Mutations in an antibody Fv directed at a Tox-REase-5 protein

The target is a Tox-REase-5 domain-containing protein from Neisseria weixii, possibly a single domain of it. The modelled site consists mainly of helices, with some loop residues.

Target sequence: MSVADSSRDSIVPALVYNNPDSNGNHFVKFDGYEILPDGTVQLIDSKTQLPLWSETTQRSTALNLERVANAVKQNPNFKVMYEFPDETSRNDAFEFIRDSGFAKQIQTRVRE

Starting Fv: VH: DVQLQESGPSLVKPSQTLSLTCSVTGDSKYSISQSWIRKFPGNRLEYMGYVTLLGRAFYNPSLKSRISITRDTSKNQYYLDLNSVTTEDTATYYCANGTLAYWGQGTLVTVSA VL: DIVLTQSPATLSVTPGNSVSLSCRASQSVESFVHWYQQKSHESPRLLIKAASKLLSGIPSRFSGSGSGTDFTLSINSVETEDFGMYFCQQSYYEPFTFGGGTKLEIK

Structure prediction before any mutation:
Amino acid sequence: MSVADSSRDSIVPALVYNNPDSNGNHFVKFDGYEILPDGTVQLIDSKTQLPLWSETTQRSTALNLERVANAVKQNPNFKVMYEFPDETSRNDAFEFIRDSGFAKQIQTRVRE
Amino acid sequence: DVQLQESGPSLVKPSQTLSLTCSVTGDSKYSISQSWIRKFPGNRLEYMGYVTLLGRAFYNPSLKSRISITRDTSKNQYYLDLNSVTTEDTATYYCANGTLAYWGQGTLVTVSA
Amino acid sequence: DIVLTQSPATLSVTPGNSVSLSCRASQSVESFVHWYQQKSHESPRLLIKAASKLLSGIPSRFSGSGSGTDFTLSINSVETEDFGMYFCQQSYYEPFTFGGGTKLEIK
Repeated sequence: MSVADSSRDSIVPALVYNNPDSNGNHFVKFDGYEILPDGTVQLIDSKTQLPLWSETTQRSTALNLERVANAVKQNPNFKVMYEFPDETSRNDAFEFIRDSGFAKQIQTRVRE
Repeated sequence: DVQLQESGPSLVKPSQTLSLTCSVTGDSKYSISQSWIRKFPGNRLEYMGYVTLLGRAFYNPSLKSRISITRDTSKNQYYLDLNSVTTEDTATYYCANGTLAYWGQGTLVTVSA
Repeated sequence: DIVLTQSPATLSVTPGNSVSLSCRASQSVESFVHWYQQKSHESPRLLIKAASKLLSGIPSRFSGSGSGTDFTLSINSVETEDFGMYFCQQSYYEPFTFGGGTKLEIK
């Protein structure tokens, strides 16, 4: 589970991390989690697709992936899985995550 | 669509650093990372590494500390430095986009005393 | 590193006949195998992406299939312009790796 719980109206898992560009705790929130056989907590975020249609959206998406990857690095007992509705959207995301340099921190799958 | 073109020396002496430039023009939304690939005599291709949109570089472990791949976003240029070359580094060097759908024309670099 | 083994190394064919080129990965790369053609003095040309997706502008006589570890590039009714080198490449694991190639030549 996350290091800190959400303070919103609903309870969601989150990772707490330090952002070197600002003070205080920062959070990455997720839709859910599962516990892997080795005890690792896999945080799950359900997406339709990554926003990749322009250089601006690609850069913004890469910066968000970097934020998530930093949170994963600071919370080594956790893993992150992005889920997508179909193979096309998953494969596009897989390639972009890898080409952005975050394949070790952010995994992808097709949602059942 | 993107256009890629390699430039740099065609002859490098052993122990020197091979330095190449890749100039990129065209639609930048298809150019999220830039890769370097080389083809040895005998048709063997080797993926050397890439630099990402955010400037991180990733290298084939076979090249370890000898390789550096960098970018200058203001010039839309990407650079390959390969240190301490030997005759075994003689190859045609290509730059390509991250999906390897667009390749430069390639430049033959010969390493010879 | 993922080893891609291409076979045969050389394939001699009479134009008009059909051929299949094999690429076998040392472990599963899902569908992330891509096929390239390289003719003499040219850069590699991407033909098939993700095992089976034919790129725009590539003749329909080219097709790809497979997943996991076994992949096939098929050329139905080979034309004289098809002769050259063919490479498979995987993009599932870093570093990306290429197969050793298949030379398609006139019989």

All structures here are predictions, and the binding outcomes are computed from them rather than measured. Binder residues carry H: (heavy) or L: (light), and target residues have no prefix. Numbering runs sequentially along each chain and follows no antibody scheme.

Initially, heavy-chain CDR-H2 lies against the Q58–E66 stretch and S100–F102, while the light chain meets R90–R98. Each variant is built from and compared with the working design, the best so far.

Once H:L54H and L:E30D are made, the predicted interaction is severely undermined. H:L54 rests against A62, L63, E66 and F102, whereas histidine loses F102 and only grazes the others. L:D30 keeps the salt bridge to R90, so lost hydrophobic packing is the likelier cause, though neither mutation is isolated.

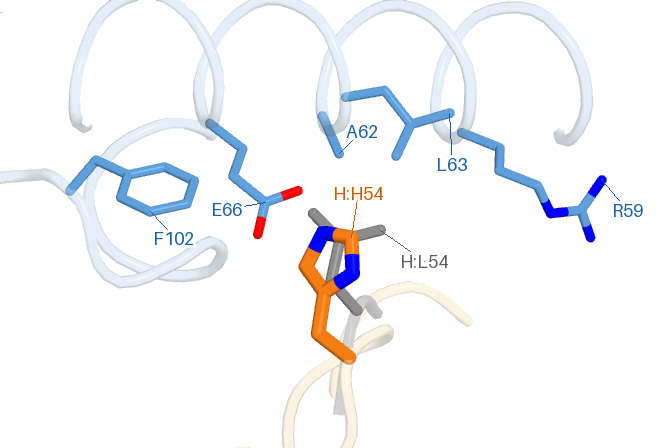
H:L54H beside A62, L63, E66 and F102, with the old side chain gray, the new one orange and target residues blue. The close-ups each come from a single predicted structure, whose polar contacts are dashed; some don't hold up in repeat predictions, and the text doesn't count them.

Assessed with H:I32V and H:T99V, the binder is predicted to perform like the working design, which is retained. H:V32 keeps F96 and trades Q58 for D99, while H:V99 loses threonine's marginal contact with D99.

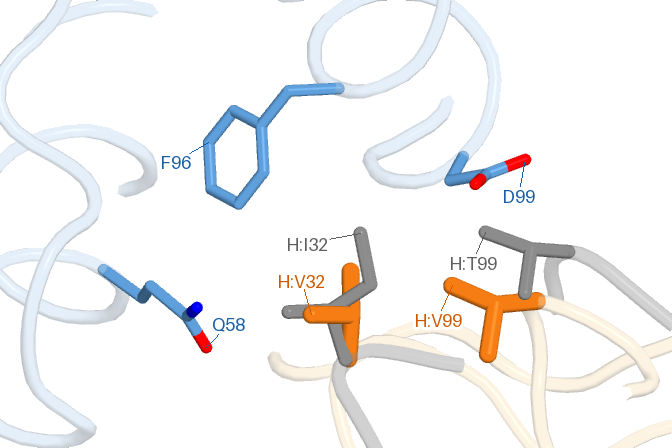
H:I32V and H:T99V with Q58, F96 and D99.

H:L53F and H:R56E leave the binder likely on par with the working design, and neither is kept. The ring retains R59 and exchanges Q58 for A62 and L63, while H:L54 loses A62. Glutamate removes a positive charge near K73 but finds no steady partner.

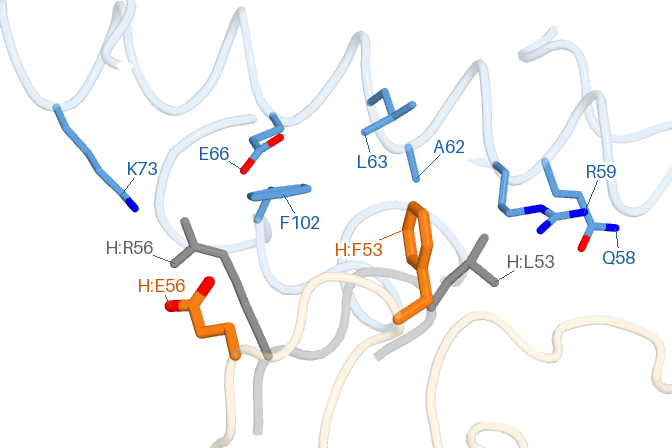
H:L53F and H:R56E with Q58, R59, A62, L63 and K73.

In the H:L54Y variant, the modelled interaction is greatly weakened. The binder can no longer be placed reliably, so its new contacts are unknown. Tyrosine may be too bulky for the space leucine fills among A62, L63, E66 and F102.

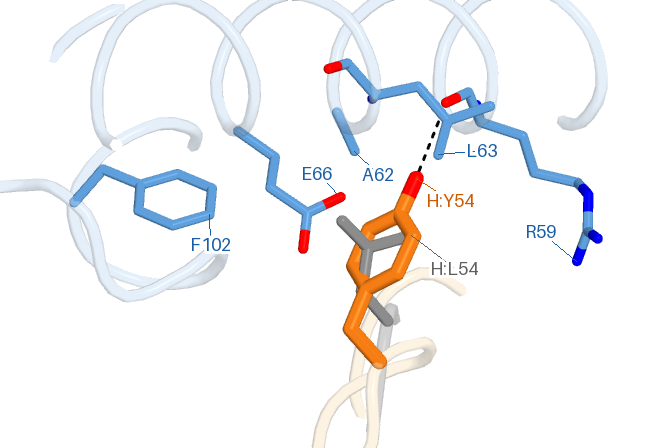
H:L54Y with A62, L63, E66 and F102.

With L:F32T, predicted binding weakens sharply, and the binding arrangement becomes uncertain. The original CDR-L1 ring covers N91, F94 and E95, a helical surface that the small threonine probably cannot span.

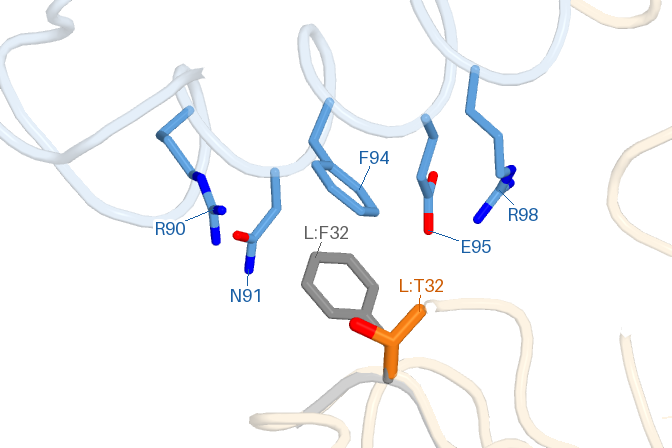
L:F32T laid onto the earlier design's pose, with N91, F94 and E95.

Once L:F32D and L:Y92R are made, the computed interaction is undermined. L:D32 touches only F94, and L:R92 gives up tyrosine's F94 contact for a hydrogen bond to Q107. The R90 salt bridge and heavy-chain hydrogen bonds to E55 and R98 also disappear. Removing both rings from around F94 plausibly loosens the wider interface.

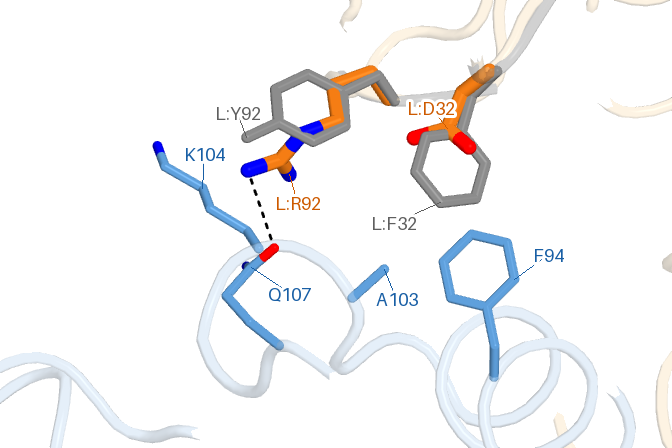
L:F32D and L:Y92R with F94 and Q107, the old binder laid onto the new pose.

Assessed with H:T52L and L:F96K, the binder falls far below the working design in prediction, and no dependable pose emerges. Originally H:T52 sits against S100 and L:F96 against R98. Leucine might crowd S100 and lysine might repel R98, but these effects cannot be separated.

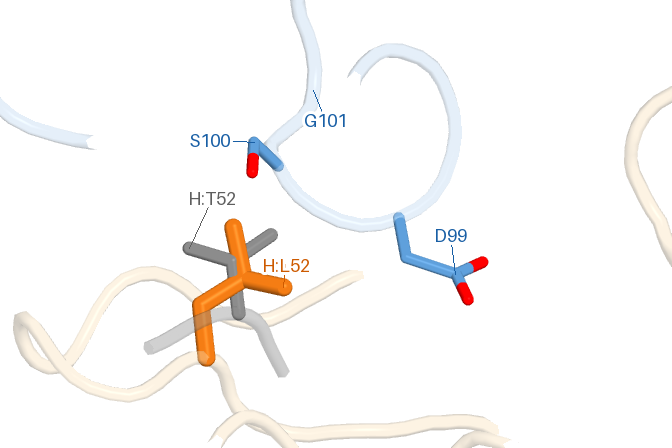
H:T52L with D99, S100 and G101.

H:L54Q likely makes a much poorer binder than the working design. Glutamine merely brushes R59 and A62, giving up L63, E66 and F102. Together with the histidine and tyrosine results, this suggests a need for a compact, nonpolar side chain.

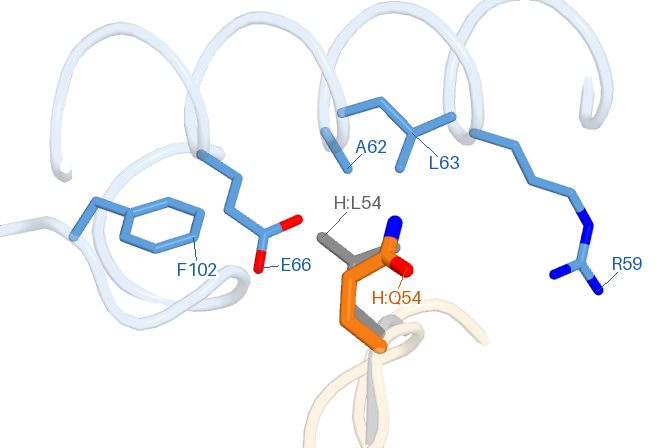
H:L54Q with R59, A62, L63, E66 and F102.

In the H:R56N variant, the predicted interaction is preserved, and the mutation is not adopted. Asparagine removes the positive charge near K73 and lightly touches E66. As with glutamate, no benefit follows, so that repulsion appears to cost little.

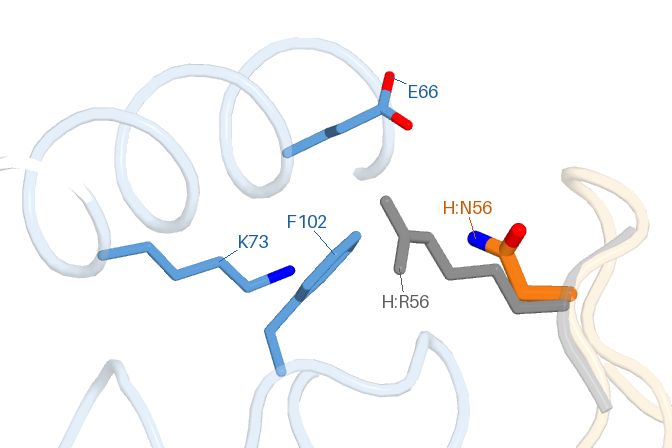
H:R56N with E66, K73 and F102.

With H:I32V and H:L53F, computed binding holds steady, and neither is kept. Valine adds S100 to its Q58 and F96 contacts. Phenylalanine again leaves Q58 and takes over A62 from H:L54, apparently redistributing packing without improving it.

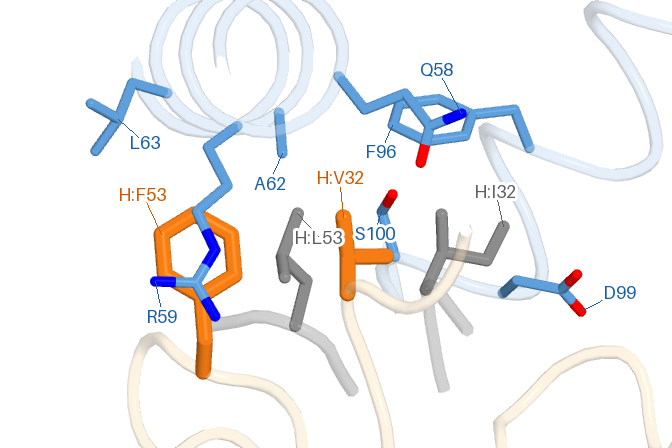
H:I32V and H:L53F with Q58, R59, A62, F96 and S100.

Once H:K29Q and L:K49R are made, the modelled interaction is undermined, so the starting Fv remains the working design. H:Q29 loses the backbone hydrogen bond to Q58 and only skims L52 and Q58, while L:R49 maintains the E95 salt bridge. The contacts point tentatively to the heavy-chain mutation.

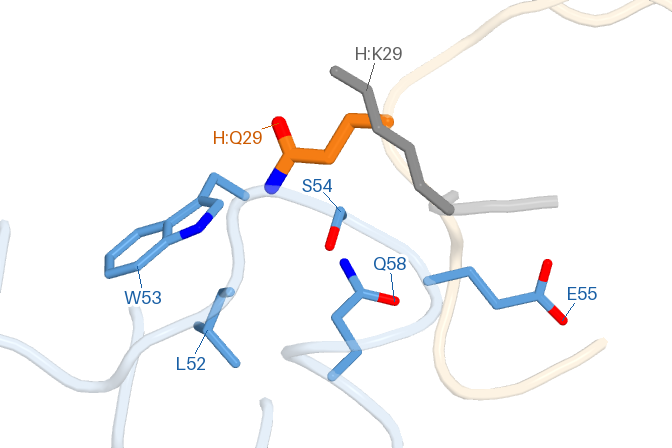
H:K29Q with L52, E55 and Q58.

Assessed with H:T99R, the binder is predicted to outperform the working design and replaces it. Where threonine scarcely reaches D99, this CDR-H3 arginine lies along E95 and forms salt bridges with both E95 and D99. Its length and charge suit these acids, a helical turn apart, and seem to outweigh the loss of the bridge from L:K49 to E95.

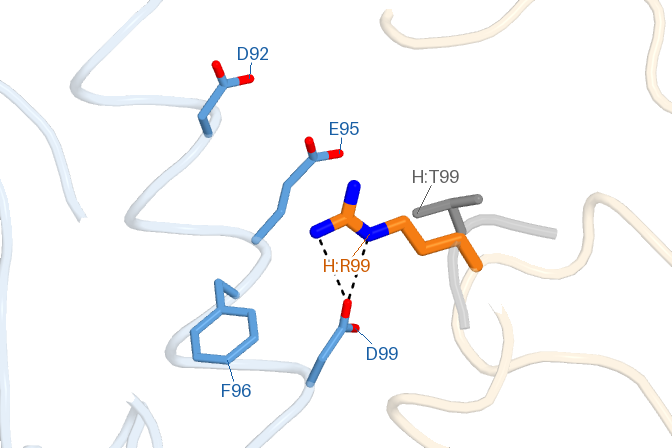
H:T99R with E95, F96 and D99.

L:F32W and L:Y93T likely give a better binder than the working design, and both are carried forward. Tryptophan meets N91, F94 and E95 as phenylalanine does, perhaps covering them more fully. Neither L:Y93 nor L:T93 has a steady target contact, though an indirect contribution remains possible. Elsewhere, H:L53 gains contact with Q58 as H:I32 loses it, and H:S28 loses its hydrogen bond to E55.

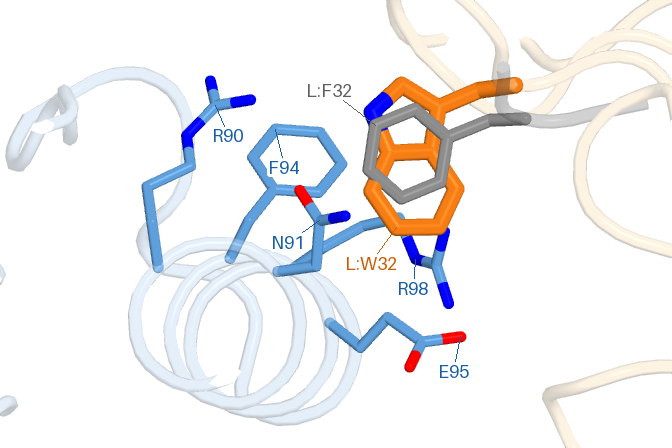
L:F32W with N91, F94 and E95.

In the variant carrying H:I32V and H:S33L, the computed interaction is preserved, and the working design stands. Valine keeps F96 and adds D99, and leucine settles against D99, which serine hardly touches. These gains may be offset at R98, which loses its hydrogen bond from H:Y50 and its packing against L:S91.

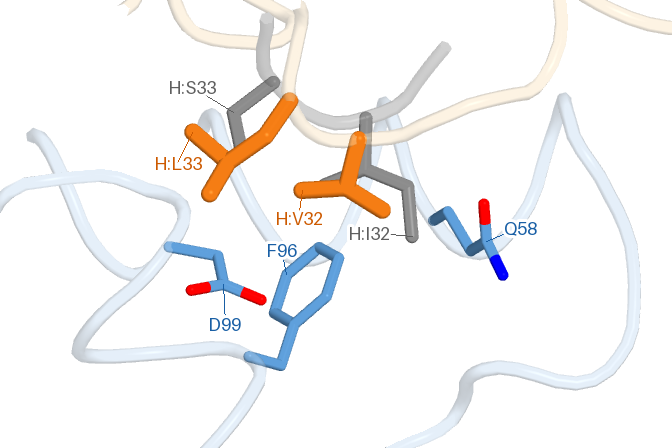
H:I32V and H:S33L with Q58, F96 and D99.

With H:T52N and H:L53I, predicted binding improves, and both enter the working design. Asparagine keeps threonine's contact with S100 and adds a hydrogen bond to its backbone. Isoleucine retains Q58 and R59 and gains a backbone hydrogen bond to R59, while H:F58 now reaches S100. These modest changes in shape may seat CDR-H2 more snugly.

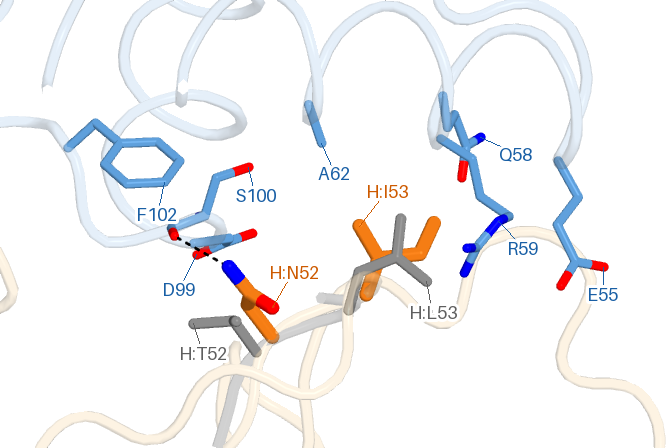
H:T52N and H:L53I with Q58, R59 and S100.

Once H:I32A and the reversion H:N52T are made, the predicted interaction is undermined, and both are discarded. Alanine loses isoleucine's contacts with F96 and D99. Threonine still touches S100 but lacks the backbone hydrogen bond, and H:F58 loses S100. Either mutation could account for the decline.

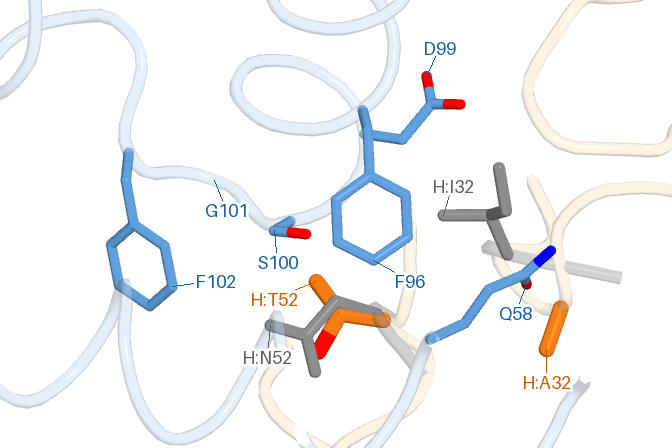
H:I32A and H:N52T with F96, D99 and S100.

Assessed with H:Y30L and L:Y92R, the binder is expected to perform like the working design, which is kept. Leucine rests on E55, replacing tyrosine's faint contacts with L52 and Q58. L:R92 approaches the like-charged R90 but this time stays against F94, suggesting that this position need not be aromatic when L:W32 is present.

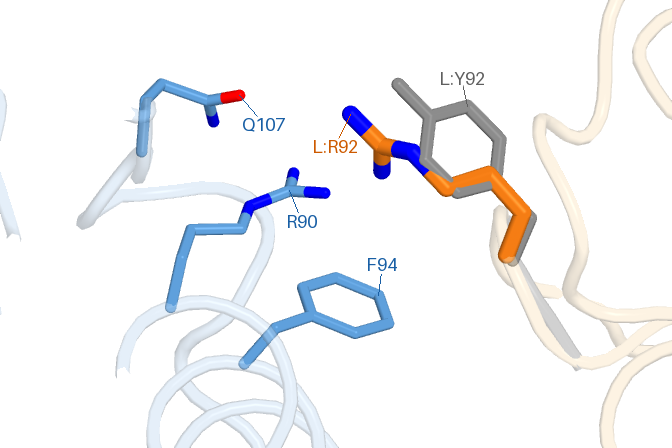
L:Y92R with R90, F94 and Q107.

H:S33R and L:W32S likely yield a poorer binder than the working design, and neither is kept. In place of a slight D99 contact, H:R33 forms salt bridges with E95 and D99 but lies near the positive R98. L:S32 replaces ring packing with hydrogen bonds to N91 and E95. The pose shifts, and H:N52 loses its bond to S100. The new polar contacts apparently fail to compensate, consistent with earlier removals of the light-chain ring at position 32.

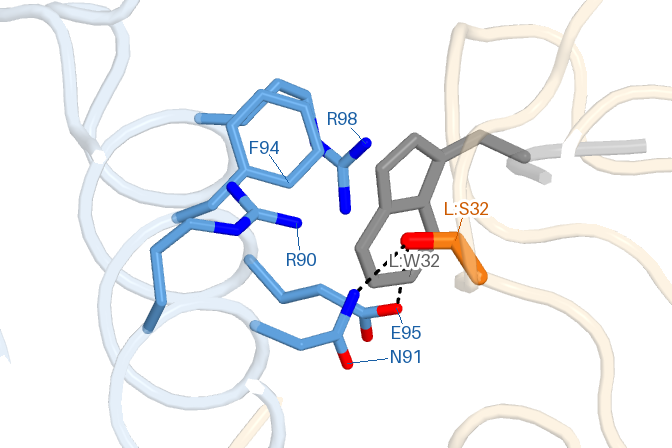
L:W32S with N91, F94, E95 and R98.

The best design overall carries H:T52N, H:L53I, H:T99R, L:F32W and L:Y93T. It is predicted to bind far better than the starting Fv, and its interface is modelled with confidence.

Final Fv: VH: DVQLQESGPSLVKPSQTLSLTCSVTGDSKYSISQSWIRKFPGNRLEYMGYVNILGRAFYNPSLKSRISITRDTSKNQYYLDLNSVTTEDTATYYCANGRLAYWGQGTLVTVSA VL: DIVLTQSPATLSVTPGNSVSLSCRASQSVESWVHWYQQKSHESPRLLIKAASKLLSGIPSRFSGSGSGTDFTLSINSVETEDFGMYFCQQSYTEPFTFGGGTKLEIK

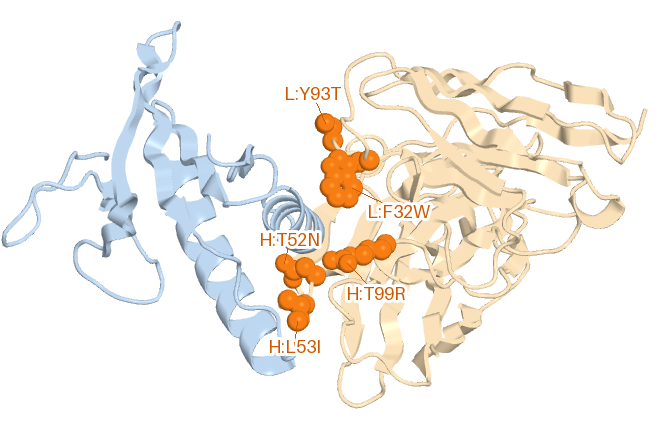
The final complex, with the target pale blue, the binder pale orange and side chains that differ from the start as orange spheres.

Against this target, the predictions favor nonpolar anchors combined with well-placed polar groups. One anchor is the compact H:L54, against A62, L63 and E66. Another is a large aromatic such as L:W32, across N91, F94 and E95. A long, positive side chain, H:R99, pairs with E95 and D99 and provides the only gain traced to a single mutation. The small amide H:N52 and the branched H:I53 are favored together, hydrogen-bonding to S100 and R59. Around them, H:Y50, L:S91 and L:F96 hold R98, H:F58 covers S100–F102, and L:E30 pairs with R90.

The predictions tolerate H:V32, H:F53 and replacement of H:R56 in the backgrounds tried, although H:R56 forms a salt bridge with E66 in the final model. They disfavor polar or bulky replacements for H:L54 and small polar residues at light-chain position 32, even when new hydrogen bonds form. On the weaker evidence of paired mutations, they also argue against trimming H:I32 to alanine, replacing H:K29 with glutamine, and introducing H:L52 beside S100 or L:K96 beside R98.